The target was a transcriptional regulator from Comamonadaceae, possibly a single domain of it.

Target sequence: MEQALNPGLERAIGVAGGITAFARALKLSSHSVVQQWRINRVPAEHCPSIEGMTGVRCEELRPDVNWAVLRGAPVQEGGVAPGCGTSKEVTHG

Starting antibody Fv, with each chain numbered sequentially: VH: QVQLVQSGAEVRKPGASVKVSCKASGDTFSKLFISWVRQAPGQGLEWMGGITPIFDTANYAQAFQGRVTITANESTSTAYMELSSLRSEDTAIYYCARSRPANLKDVYWGAGTLVTVSS VL: DIQMTQSPSTLSASIGDRVTITCRASEGIGDYVAWYQQKPGKAPKLLIYKASNLKSGAPSRFSGSGSGTDFTLTISSLQPDDFATYYCQQYYRFPLTFGGGTKLEIK

The two are predicted to dock like this:
Amino acid sequence: MEQALNPGLERAIGVAGGITAFARALKLSSHSVVQQWRINRVPAEHCPSIEGMTGVRCEELRPDVNWAVLRGAPVQEGGVAPGCGTSKEVTHG
Amino acid sequence: QVQLVQSGAEVRKPGASVKVSCKASGDTFSKLFISWVRQAPGQGLEWMGGITPIFDTANYAQAFQGRVTITANESTSTAYMELSSLRSEDTAIYYCARSRPANLKDVYWGAGTLVTVSS
Amino acid sequence: DIQMTQSPSTLSASIGDRVTITCRASEGIGDYVAWYQQKPGKAPKLLIYKASNLKSGAPSRFSGSGSGTDFTLTISSLQPDDFATYYCQQYYRFPLTFGGGTKLEIK
């Protein structure tokens, strides 16, 4: 195997049982989208969903993002971001 | 709140099959990883396999490949583990546990199901 | 498959002792190690997840450390309630695997 650009993403794909199952669970148009994430970065907007389904943390998926700041913000209004911005200890509802 | 309810104890003869159920209530079942772990009398914990319904895939330990089938029914929030071609050494307590596949922070274990295989 | 080698298999200790139990992974697994406590007739109970995170409600005398291949569970001052069997588990990738267990007995 070649050296992975994003070990967190590869781990998330592995727990899903493969790239097709992973893309389908995220309701992406095709697994080609995920192949692009392997070359580029995982979009931060998808990280909470990936964490929610796989348990792979947003910090592993996007270590360049300040997830601690995002977790400190109230997310009750109009768009709860499951996973990354919330946990049972810090959720507002 | 999460509860895991396992089916009752089973007695089987060698060569038969057994199917143990694990009903998970209180969470979105499709995203739960339901894992099966057995423990023979006086022995350690042995992971058998698991399933996350949203991925529609089951993973198995090599020792059980070909003998174990793990499935889930989302409408009843129930996972199943079926072990075939039973031997006396399959006598054990069979636990289910729920978590997310890559995150055990909130893991919760069932009480276990005793399966006895005797002639 | 990732093998988890746990040692010792049995440990005798006295109340108040500092106890250390180790697990070694056959390959690098980051910090994806959990530690469980199990008492006779009961399901395992999570103590530590992600190598060093104490499960909410677990006694603070329990701690975990390690990264890569070598991991430890430490009980800083052994209490009567701590006599049990302890298991490590890797959850880095499938198949998940447990260590062989450490039975902690009163001396």

Every structure and binding effect described here is a computational prediction, plausible perhaps, but never measured.

## Variant 1: heavy 102

Changing A to V at heavy position 102, in CDR-H3, was predicted to be beneficial. The starting design had no reliable placement on the target, whereas this variant settled with its valine against target G55 and V56. The extra nonpolar surface may have given the loop a foothold. This design became the baseline.

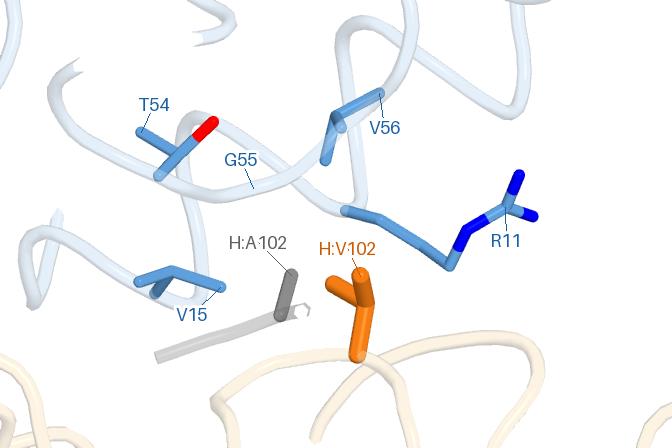
Heavy A to V at position 102 near target G55 and V56, with the old side chain gray, the new one orange and target residues blue. The close-ups each come from a single predicted structure, whose polar contacts are dashed; the text goes by what most predictions agree on, which may be fewer bonds.

## Variant 2: heavy 100 and light 55

Combining R to S at heavy position 100 (CDR-H3) with K to Q at light position 55 (CDR-L2) was predicted to be strongly deleterious. Neither original residue touched the target consistently, so direct contacts did not explain why the binder lost its defined placement. Variant 1 remained the baseline.

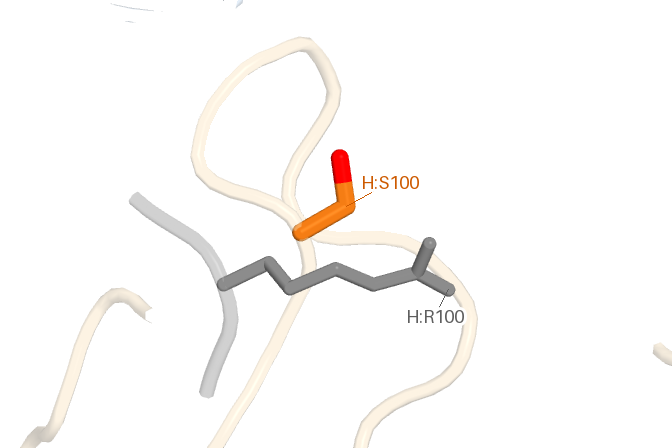
Heavy R to S at position 100, with no target residue close enough to draw.

## Variant 3: heavy 101 and light 94

P to G at heavy position 101 (CDR-H3), together with F to L at light position 94 (CDR-L3), was predicted to be deleterious and was dropped. Proline had rested on target V15 and T54, while glycine only grazed M53, T54 and G55. Leucine kept the phenylalanine's contact with target V15 but lost G14.

The binder also shifted. Heavy V102 and N103 gained contacts, but heavy T57 left target A21, and heavy T52 and N59 lost their hydrogen bonds to the target backbone. A floppier loop or the missing aromatic ring could have been responsible.

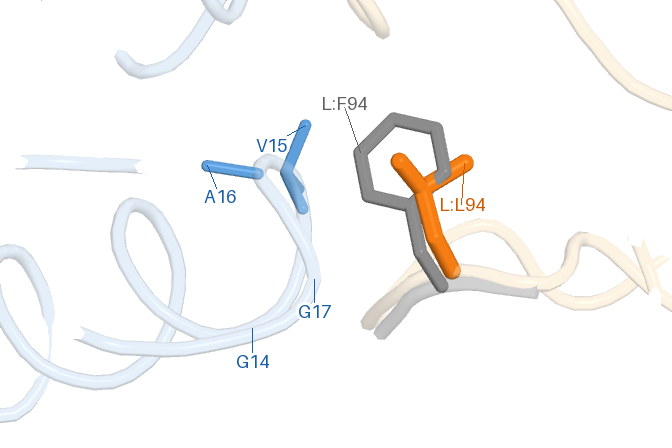
Light F to L at position 94 near target G14 and V15, with the old binder overlaid on the new pose.

## Variant 4: heavy 101

On its own, P to V at heavy position 101 was predicted to be highly deleterious. The fit against target V15 and T54 gave way to an uncertain binding mode. Since valine is also small and nonpolar, proline's ring shape or backbone constraint probably mattered.

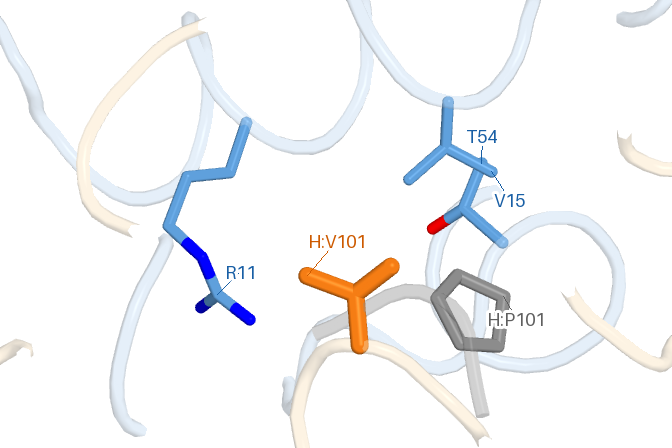
Heavy P to V at position 101 beside target R11, V15 and T54.

## Variant 5: heavy 100

R to S at heavy position 100, now without a partner substitution, was predicted to be strongly deleterious. The arginine had no persistent target contact, yet replacing it was enough to leave the complex unresolved. It may have supported the shape of CDR-H3.

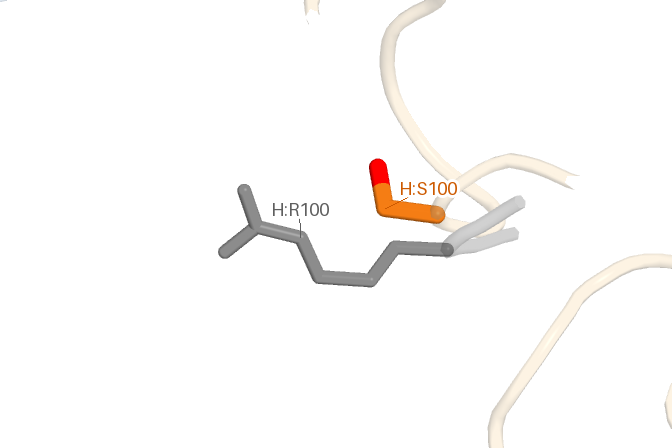
Heavy R to S at position 100, with no target residue within drawing range.

## Variant 6: heavy 57 and 58

Two CDR-H2 substitutions, T to K at heavy position 57 and A to L at heavy position 58, were jointly predicted to be very deleterious. Threonine had lain against target G17 and A21, and alanine had brushed G17. No convincing arrangement emerged afterward, perhaps because larger side chains crowded this close approach.

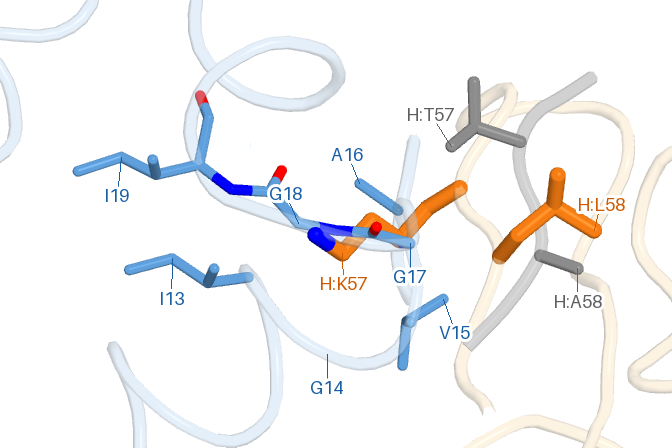
Heavy T to K at position 57 and A to L at position 58, overlaid on the earlier pose near target A16, G17 and G18.

## Variant 7: heavy 55 and light 28

The prediction for F to Y at heavy position 55 (CDR-H2) plus G to L at light position 28 (CDR-L1) was strongly deleterious. Phenylalanine had covered a largely nonpolar target patch of V15, A16, A25, M53 and T54, while glycine had skimmed target Q3. The variant could not be placed reliably. Burying a hydroxyl may have been costly, though the leucine could also have been at fault.

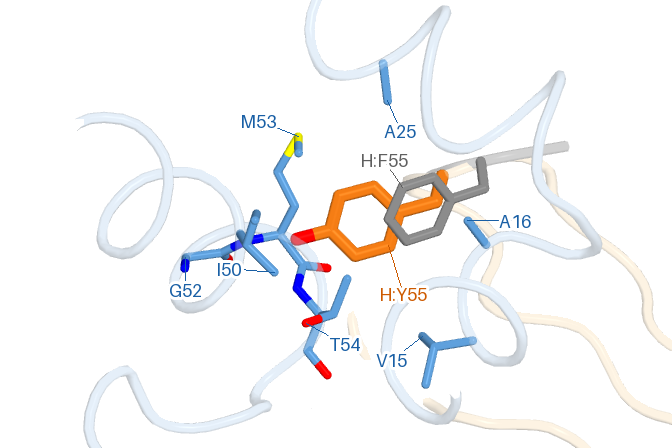
Heavy F to Y at position 55, overlaid on the earlier pose near target V15, A25 and M53.

## Variant 8: heavy 57 and 101

Pairing T to N at heavy position 57 with P to L at heavy position 101 was predicted to be severely deleterious. Threonine had met target G17 and A21, and proline V15 and T54, but no clear interface remained. Given variant 4, losing proline might have been sufficient.

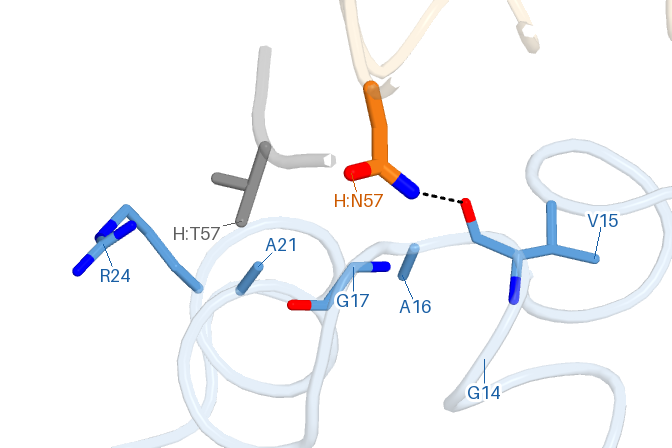
Heavy T to N at position 57 near target G17, A21 and R24.

## Variant 9: heavy 101 and 102

In the heavy chain, P to W at position 101 with V to I at position 102 was predicted to be strongly deleterious, leaving variant 1 as the baseline. The original pair had fitted against target V15, T54, G55 and V56, while the bulkier pair found no dependable fit. Crowding and the loss of proline were both plausible causes.

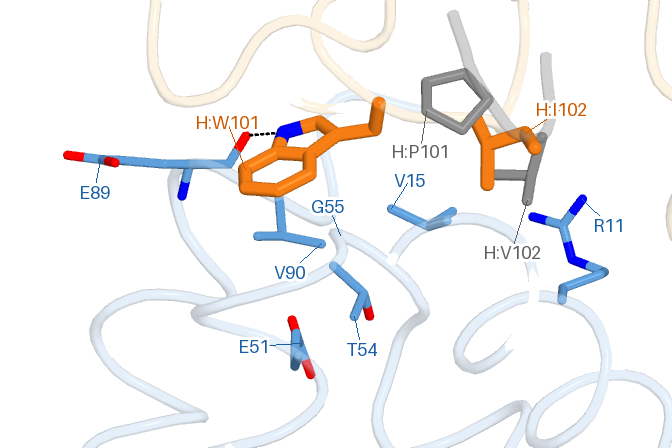
Heavy P to W at position 101 and V to I at position 102 near target V15, T54 and G55.

## Variant 10: heavy 57 and light 92

T to A at heavy position 57 and Y to S at light position 92 (CDR-L3) were together predicted to be beneficial. Alanine stayed against target G17 but gave up A21. The tyrosine had leaned on target P7, whereas the serine used its backbone to hydrogen-bond with target R11. Smaller side chains may have let the loops settle better, though neither substitution could be credited alone. Both entered the baseline.

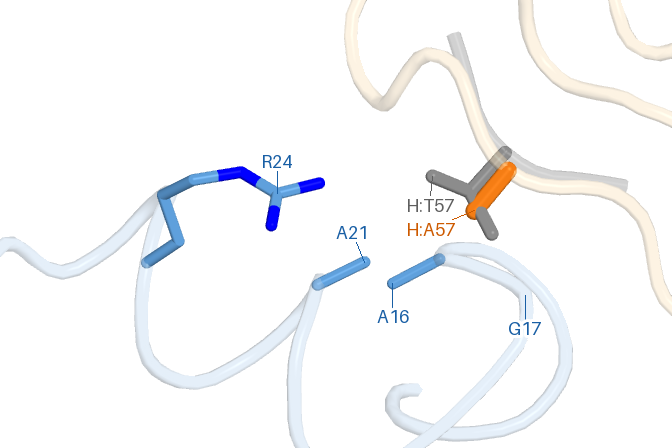
Heavy T to A at position 57 near target G17 and A21.

## Variant 11: heavy 55 and light 32

Substituting F to S at heavy position 55 and Y to N at light position 32 (CDR-L1) was predicted to be highly deleterious. The phenylalanine had covered the nonpolar patch, and the tyrosine had both pressed against and hydrogen-bonded to target R11 and E60. The short polar replacements probably could not span those surfaces, and the binder's placement became uncertain.

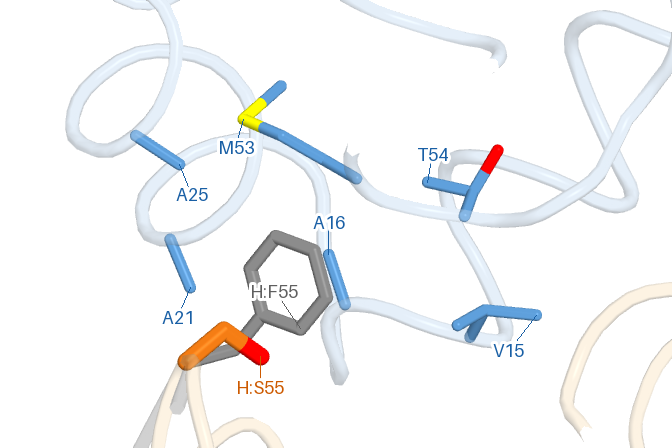
Heavy F to S at position 55, overlaid on the earlier pose near target V15, A25 and M53.

## Variant 12: heavy 57 and light 91

For A to V at heavy position 57 with Y to F at light position 91 (CDR-L3), the predicted effect was strongly deleterious. Alanine had sat against target G17, and tyrosine had only just reached target R11. No well-defined complex formed, possibly because of valine's branching or the missing hydroxyl.

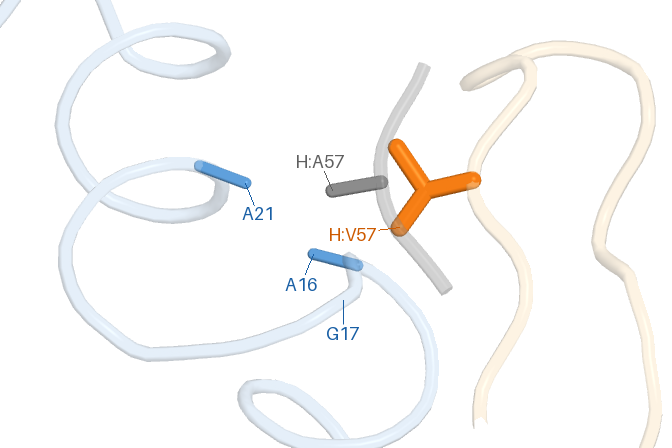
Heavy A to V at position 57 beside target A16, G17 and A21.

## Variant 13: heavy 100

Applied to the variant 10 baseline, R to S at heavy position 100 was again predicted to be very deleterious. Neither side chain held a lasting target contact, but the binder moved and light Y32 lost its packing against target E60. That suggested an indirect, structural role for the arginine.

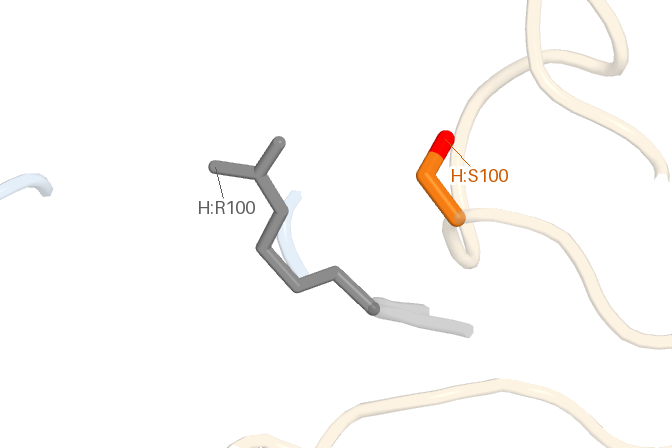
Heavy R to S at position 100, with no target residue near enough to show.

## Variant 14: heavy 55

The single substitution of F to M at heavy position 55 was predicted to be strongly deleterious, so variant 10 stayed the baseline. Without the ring over target V15, A16, A25, M53 and T54, the binder had no settled position. Methionine is nonpolar but flexible, which suggested that this patch preferred a flat, rigid partner.

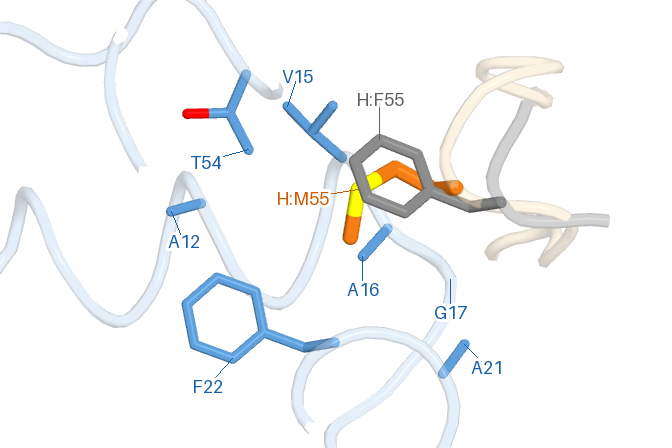
Heavy F to M at position 55, overlaid on the earlier pose near target V15, A16 and T54.

## Variant 15: heavy 57 and 102

A to S at heavy position 57, alongside V to S at heavy position 102, was predicted to be beneficial. Heavy S57 kept alanine's contact with target G17 and added a hydrogen bond to its backbone. Heavy V102 had been touching target R11, G55 and V56; serine retained G55 and hydrogen-bonded to the backbone of T54.

Small hydroxyl side chains suit exposed backbone, which may explain the joint gain. Both were carried into the baseline.

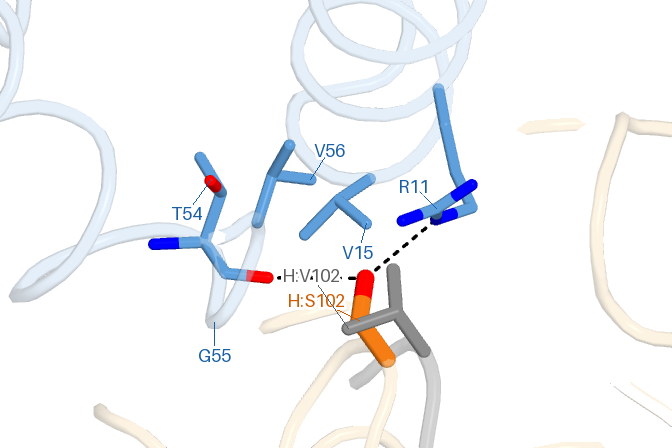
Heavy V to S at position 102 near target T54, G55 and V56.

## Variant 16: heavy 59 and 103

With N to S at heavy position 59 (CDR-H2) and N to I at heavy position 103 (CDR-H3), the predicted effect was beneficial, and both were kept. Serine preserved asparagine's hydrogen bond to the backbone of target G14, and neither residue at heavy 103 consistently reached the target. The contacts left this improvement unexplained.

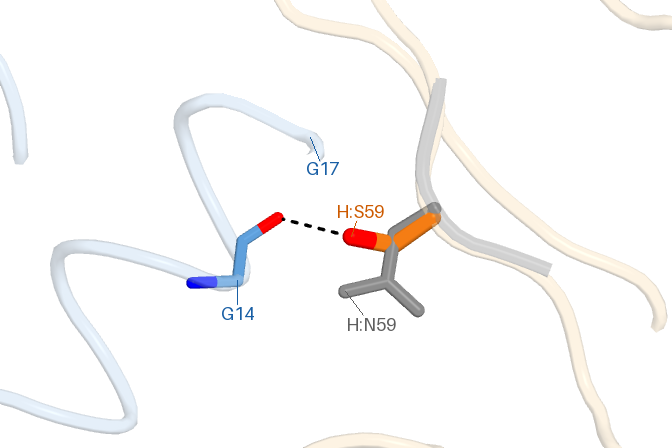
Heavy N to S at position 59 near target G14 and G17, with the old binder overlaid on the new pose.

## The resulting design

Variant 16 was the best overall, predicted to be far better than the start and to have a well-defined interface. It differed from the start by heavy S57, S59, S102 and I103 and light S92.

Final sequence: VH: QVQLVQSGAEVRKPGASVKVSCKASGDTFSKLFISWVRQAPGQGLEWMGGITPIFDSASYAQAFQGRVTITANESTSTAYMELSSLRSEDTAIYYCARSRPSILKDVYWGAGTLVTVSS VL: DIQMTQSPSTLSASIGDRVTITCRASEGIGDYVAWYQQKPGKAPKLLIYKASNLKSGAPSRFSGSGSGTDFTLTISSLQPDDFATYYCQQYSRFPLTFGGGTKLEIK

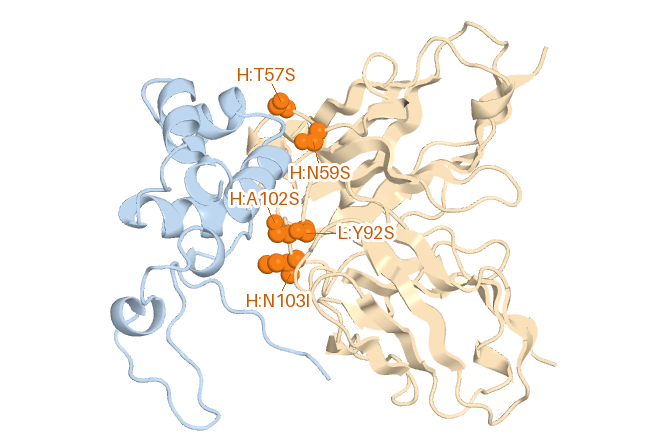
The whole final complex, with the target pale blue, the binder pale orange and side chains that differ from the start as orange spheres.

## What this target wanted

The predictions favored rings around target V15: heavy F55 on the patch extending to A25 and M53, heavy P101 against V15 and T54, and light F94 against R11, G14 and V15. Light Y32 engaged the target's charged R11 and E60, and the backbone of light S92 also bonded to R11.

They also favored small hydroxyl side chains facing the target backbone. Heavy T52, S57, S59 and S102 hydrogen-bonded to target V15, G17, G14 and T54, respectively. The serines all arrived in paired substitutions, so their individual value remained uncertain.

The clearest things to avoid were replacing heavy F55, P101 or R100, the last despite its lack of direct contact. K, N and V at heavy 57 also fared poorly, as did replacing light Y32 or F94, though always alongside another substitution. Overall, the predictions favored keeping the rings and heavy R100, with short polar side chains around them.